# Substitutions in a minibinder against a Pseudovibrio methyl-accepting chemotaxis protein

Target sequence, possibly a single domain of this chemotaxis protein: MTDTGKEKCAHTSLRNEVDQLRLSSNHLKNLMYSMSVVMSERMEHTQEYEALLTLFDTVRNQVENVETSANAISEFVEICAPEAPASK

Starting sequence of the 68-residue minibinder: DLKEIEKQIKEVYKYNMKKAIEKIKEKSKDDEELKKIVKKLEEDAKVFDEFIDFLKEMIKELEKEENN

The site was a long, largely hydrophobic surface on the target's helices. It ran from Leu14, Ile73 and Phe76 at one end, through Leu21, Leu28 and Val66, to Met35, Met39 and Phe56 at the other, with polar residues such as Glu17, Gln62 and Asn65 along the way. The binder laid two helices against it.

All structures and changes in binding described here were computed rather than measured, with each outcome reflecting how a structure prediction model rated the variant's interface. Each variant was built on the best design so far and compared with it.

## I24K

Computed binding fell sharply with I24K. The binder's Ile24 had sat among the target's Leu14, Glu17, Leu21 and Ile73. The model could not place the variant reliably, so the lysine's contacts were unknown. Burying a charge in such nonpolar surroundings was probably too costly, even with a glutamate nearby.

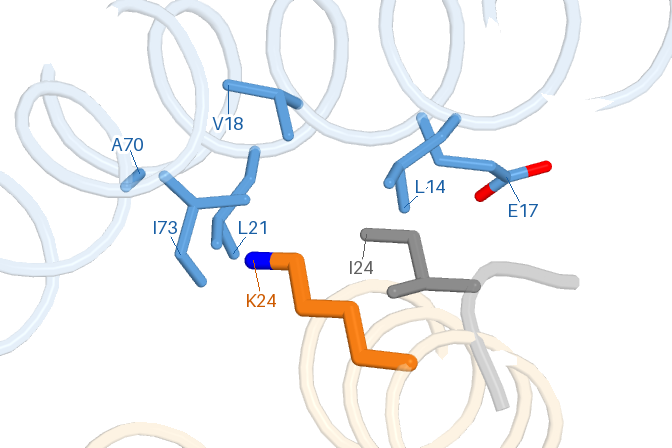
I24K beside target Leu14, Glu17, Leu21 and Ile73, with the old side chain in gray, the new one in orange and target residues in blue. The close-ups each come from a single predicted structure, whose polar contacts are dashed; the text follows the consensus of the predictions, so the two can differ.

## V12Q

The V12Q variant ranked worse than the starting design. Val12, in the binder's first helix, had rested against target Ser24, His27 and Leu28. Glutamine formed a hydrogen bond to His27 and stayed beside Leu28, but lost Ser24. The new bond apparently did not make up for the fit of a compact hydrophobic side chain.

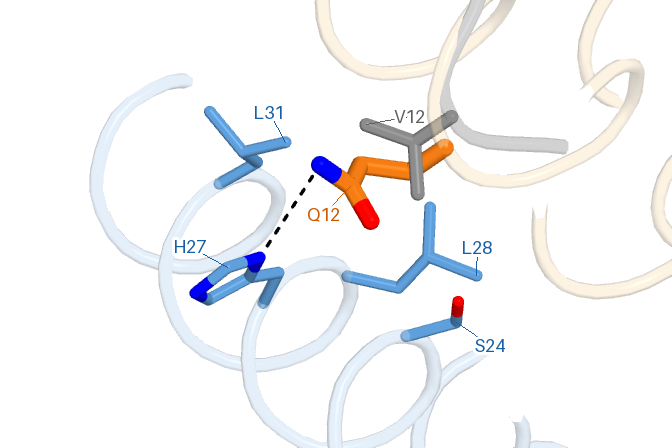
V12Q with target Ser24, His27, Leu28 and Leu31.

## D30E/K40R/L55N

Together, D30E/K40R/L55N were predicted to weaken binding. Binder position 30, in the loop, had no lasting target contact, and position 40 only grazed the surface. In the second helix, the binder's Leu55 had touched target Met35 and Phe56, whereas asparagine kept only Met35. That loss was a plausible cause, though the substitutions were not tested separately.

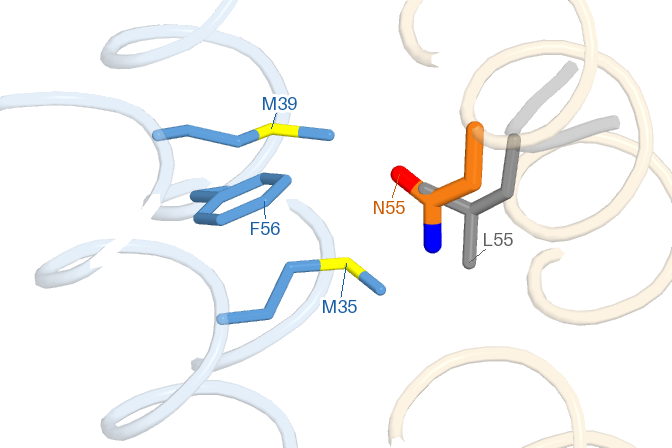
L55N with target Met35, Met39 and Phe56.

## V12A/K27Q/F48N

By the model, V12A/K27Q/F48N was far less likely to bind. The binder's Ala12 merely brushed target His27, and its Gln27 lacked the hydrogen bonds that lysine had made to target Ser13. Binder Asn48 kept target Leu28 but no longer reached Val59 or Val63. The interface thinned in several places, so no single substitution could be blamed.

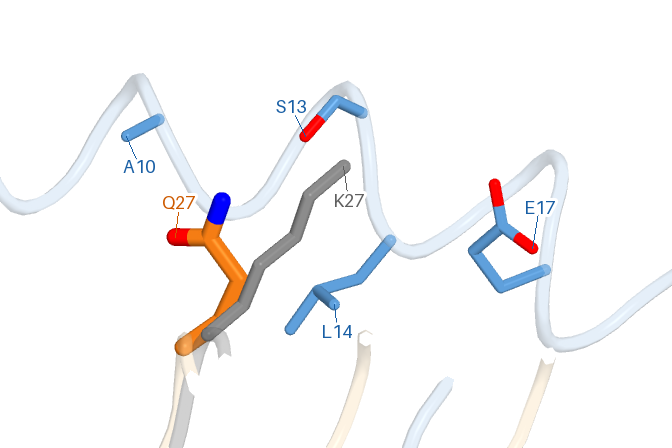
K27Q with target Ser13, Leu14 and Glu17.

## Q8S/L41E/F51Y

Computed binding went down with Q8S/L41E/F51Y. The binder's Ser8 still met target Leu31, and its Tyr51 exchanged target Phe56 for target Leu55. Binder Glu41 gained a hydrogen bond to the backbone of target Ala70 but gave up leucine's contacts with Leu21 and Val66. Placing a carboxylate at that nonpolar spot may have contributed to the decline.

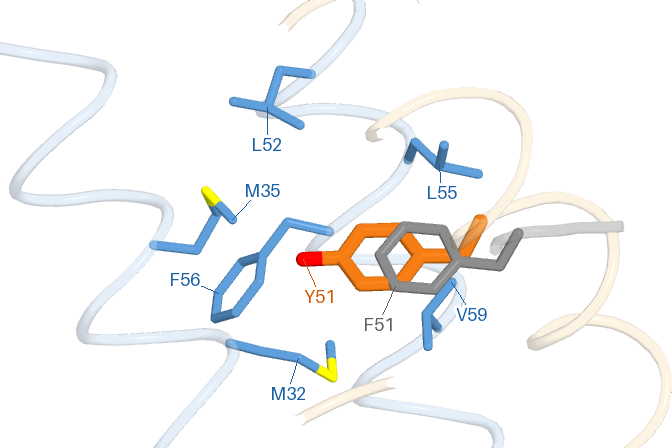
F51Y with target Met32, Leu55, Phe56 and Val59.

## I37V

I37V left computed binding about the same and was not kept. Valine at binder position 37 touched target Ser69, Ala72 and Ile73, just as isoleucine had, suggesting that the extra methyl group added little.

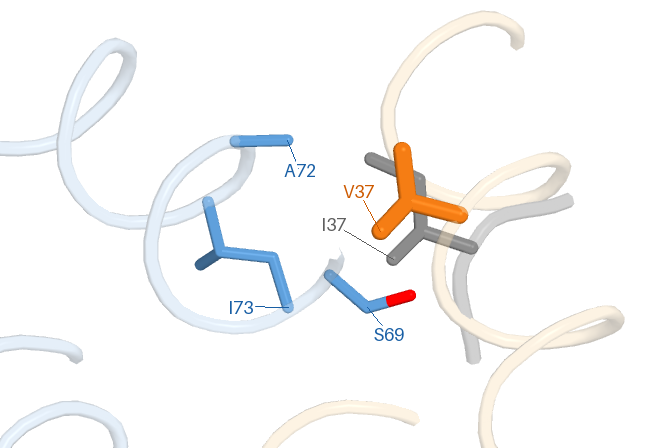
I37V with target Ser69, Ala72 and Ile73.

## I24M/K27L/I37H

The I24M/K27L/I37H variant ranked worse. The binder's Met24 retained isoleucine's partners, while its Leu27 reached target Ala10 but lost the hydrogen bonds to Ser13. Binder His37 kept target Ile73 and traded Ser69 and Ala72 for Phe76. Either the missing bonds or the altered packing could have mattered.

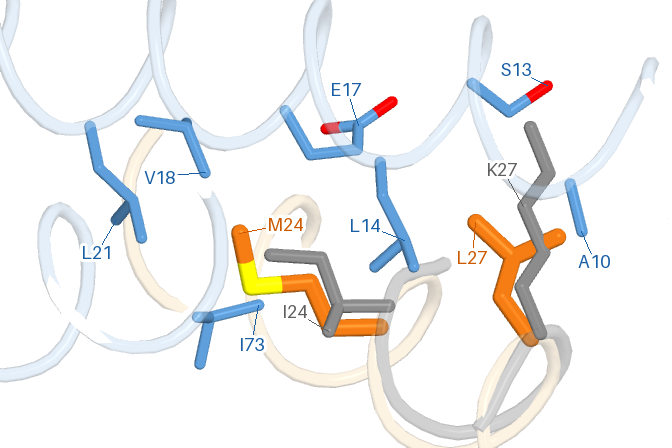
I24M and K27L with target Ser13, Leu14, Glu17, Leu21 and Ile73.

## F48L

With F48L, the binder was predicted to bind more tightly, and this variant became the best design so far. Phe48, in the binder's second helix, had contacted target Leu28, Val59 and Val63, while leucine kept only Val63. The contacts therefore did not explain the gain. Perhaps a smaller side chain that was still hydrophobic let the helices settle together more comfortably.

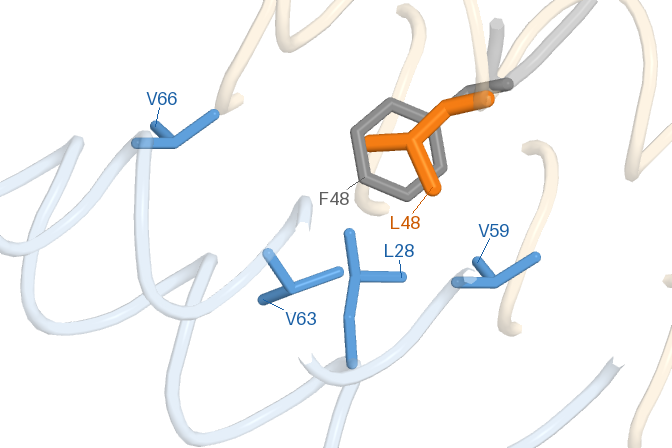
F48L with target Leu28, Val59, Val63 and Val66.

## L55I

Adding L55I to the F48L design lowered computed binding. The binder's Ile55 kept target Met35 and Phe56 and added Met32, but its Leu2 lost contact with Met35. Isoleucine branches closer to the backbone than leucine does, which may have disturbed the neighbouring packing.

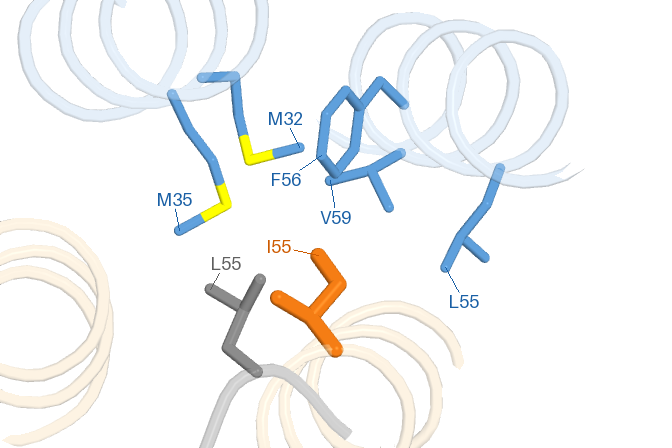
L55I with target Met32, Met35 and Phe56.

## E11R

The ranking hardly moved with E11R, which was not carried forward. Neither side chain at binder position 11 made lasting contact with the target, which probably explained why even a charge reversal mattered so little.

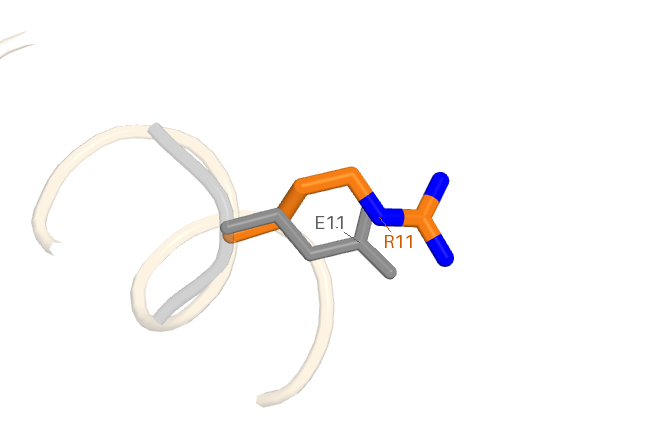
E11R on the binder, with no target residue near enough to draw.

## L55F

The L55F variant was predicted to bind more weakly. The binder's new phenylalanine kept target Phe56 and reached target Leu55 and Val59, but left Met35, as did the binder's Leu2. Taken with the isoleucine result, this suggested that the position depended on leucine's shape as well as its hydrophobicity.

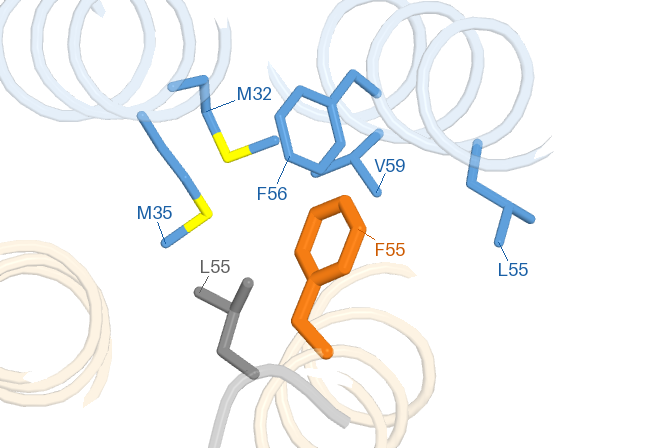
L55F with target Met35, Leu55, Phe56 and Val59.

## N16G/D44I

Computed binding went up with N16G/D44I, and both joined F48L in the best design so far. Binder position 16 only skimmed target Gln20 and Ser24, before and after. The binder's Asp44 had touched just target Asn65, whereas Ile44 also lay against Gln62 and Val66. Extending the hydrophobic face to Val66 was a reasonable explanation, although a contribution from the glycine could not be excluded.

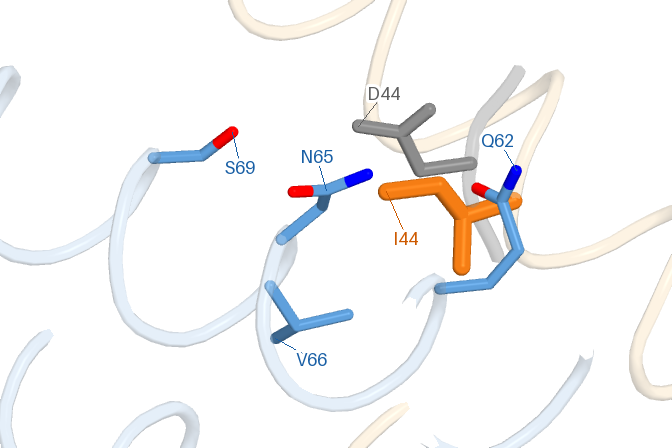
D44I with target Gln62, Asn65, Val66 and Ser69.

## F54N

F54N made binding far less likely, by the model. The binder's Phe54 had covered target Leu52 and Leu55. The variant adopted a different pose, with Asn54 beside target Leu21 and hydrogen-bonded to Ser24 and the Gln20 backbone. These bonds lay on another part of the site, suggesting that the aromatic ring had helped hold the original arrangement.

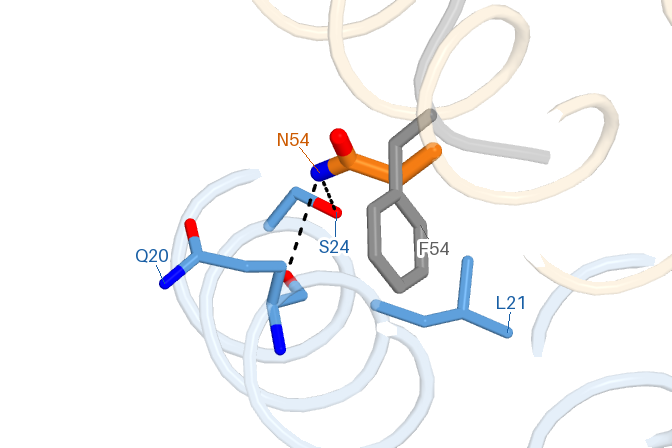
F54N with target Gln20, Leu21 and Ser24, showing the earlier binder superimposed on the variant's pose.

## D1N/K36S/I59V

The D1N/K36S/I59V variant ranked better and became the best design so far. Binder positions 1 and 36 had no lasting target contact, and position 59 only brushed target Met35 with either side chain. Elsewhere, binder Ile9 gained target Met32 and binder Val12 gained target Leu31, while binder Lys27 lost a hydrogen bond to target Ser13. A subtle repositioning was possible, but the substituted residues' own contacts offered no explanation.

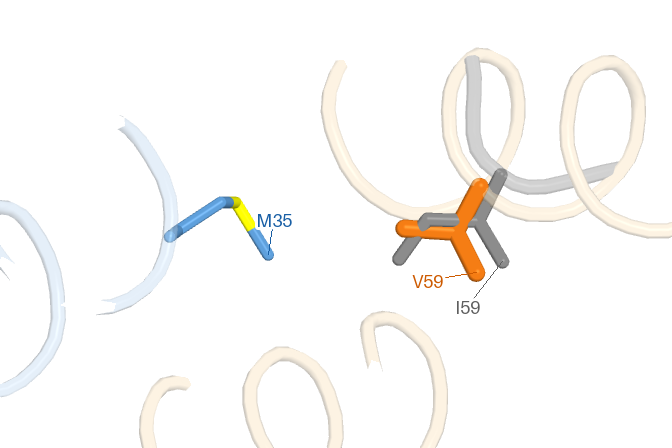
I59V with target Met35.

## F51L

Predicted binding weakened with F51L. The binder's Phe51 had nestled among target Met32, Phe56 and Val59. Leucine kept Val59 but otherwise touched target Leu55 and Thr58, and the binder's Phe54 and Met58 lost target Leu52 and Met39, respectively. The same exchange that had helped at binder position 48 seemed here to remove a ring needed to span Met32 and Phe56.

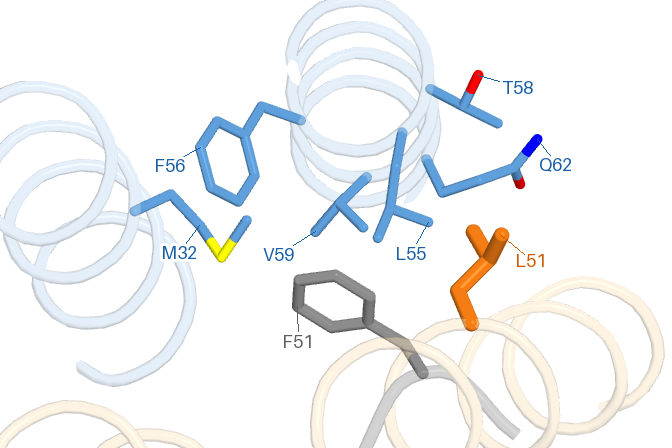
F51L with target Met32, Leu55, Phe56, Thr58 and Val59.

## V47I/E66D

V47I/E66D ranked about level with the best design so far and was not kept. The binder's Ile47 made fuller contact with target Gln62, and its Asp66 preserved glutamate's salt bridge to target Arg42. Both substitutions conserved the side chain's chemistry, consistent with the lack of change.

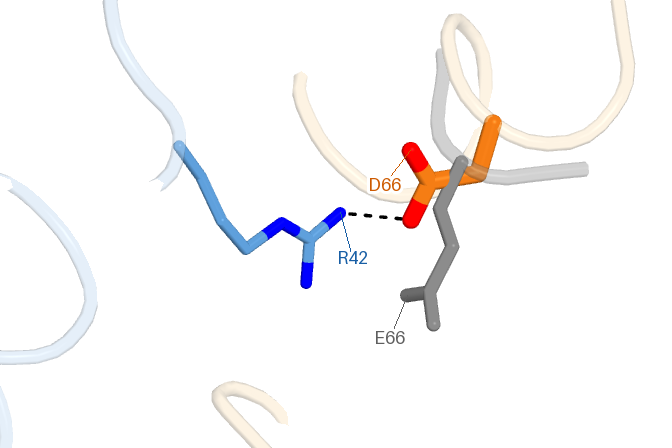
E66D with target Arg42.

## M17G/F51L/E66Y

Computed binding dropped steeply with M17G/F51L/E66Y, and the model found no dependable placement for the variant. The binder's Met17 had spanned target Ser24, Ser25, Leu28 and Val66, which glycine had no side chain to do. Tyrosine lacked the charge that had paired binder Glu66 with target Arg42, and F51L had already ranked worse alone. These losses probably compounded, in unknown proportions.

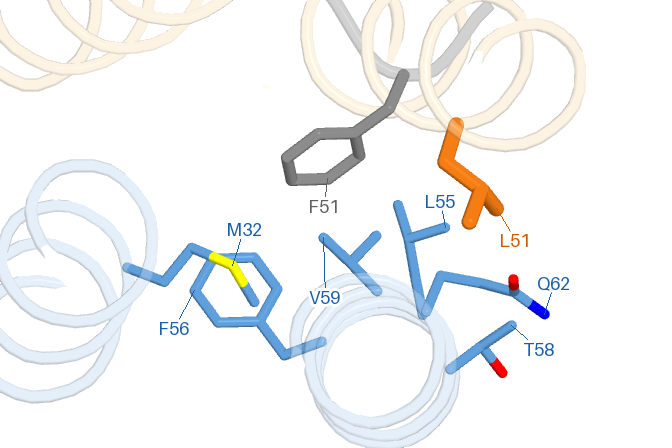
F51L with target Met32, Phe56, Val59 and Gln62.

## I44N/L48Y

The I44N/L48Y variant ranked far worse. The binder's Asn44 kept target Asn65 but lost Gln62 and Val66. Binder Leu48 had by then only grazed target Val59 and Val63, whereas tyrosine pressed against both, hydrogen-bonded to their backbones and reached Leu28. Those additions did not rescue the variant. It plausibly undid earlier gains by restoring polarity at binder position 44 and bulk at 48, though the two effects were not separated.

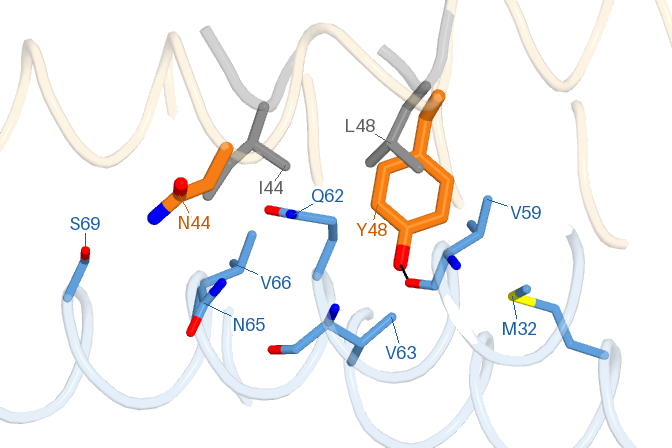
I44N and L48Y with target Val59, Gln62, Val63, Asn65 and Val66.

## The resulting design: D1N/N16G/K36S/D44I/F48L/I59V

The best design overall carried D1N/N16G/K36S/D44I/F48L/I59V. It ranked far better than the starting design, and its interface was predicted with confidence.

Final sequence: NLKEIEKQIKEVYKYGMKKAIEKIKEKSKDDEELKSIVKKLEEIAKVLDEFIDFLKEMVKELEKEENN

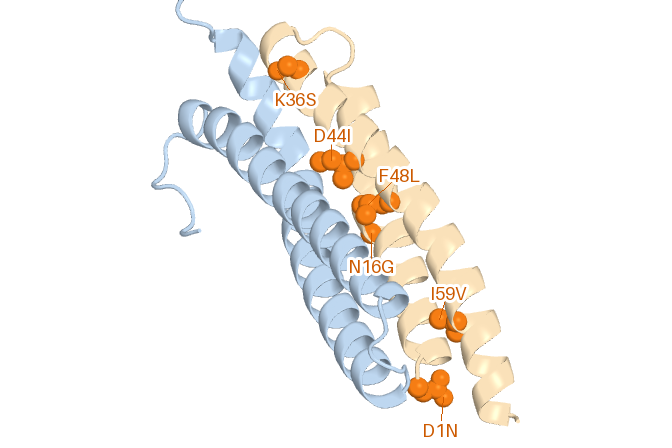
The final complex, with the target in pale blue, the binder in pale orange and the side chains that differ from the start as orange spheres.

## What the predictions favored against this target

The predictions favored a continuous hydrophobic face across both binder helices. On the first, the clearest evidence supported Val12 beside target Leu28, and Ile24 among target Leu14, Leu21 and Ile73. On the second, it supported aromatic rings at positions 51 and 54, and leucine in particular at 55, against target Met35 and Phe56. The binder's Met17 and Leu41 also belonged to this face, though they were changed only alongside other residues.

Binder position 48 did best with leucine, a medium-sized nonpolar side chain. Combined substitutions pointed to isoleucine over a polar residue at 44, while 37 accepted either isoleucine or valine. Toward the ends of the interface, the best design kept polar links from binder Lys27 to target Ser13 and Glu17, and from an acidic binder residue at 66 to target Arg42, although neither was tested alone.

The predictions argued against putting charged or polar side chains into the hydrophobic face, placing aromatic bulk at binder positions 48 or 55, and removing the rings at 51 or 54. New hydrogen bonds and extra contacts were poor guides by themselves, and matching each side chain's shape and polarity to its patch of the target appeared to matter more.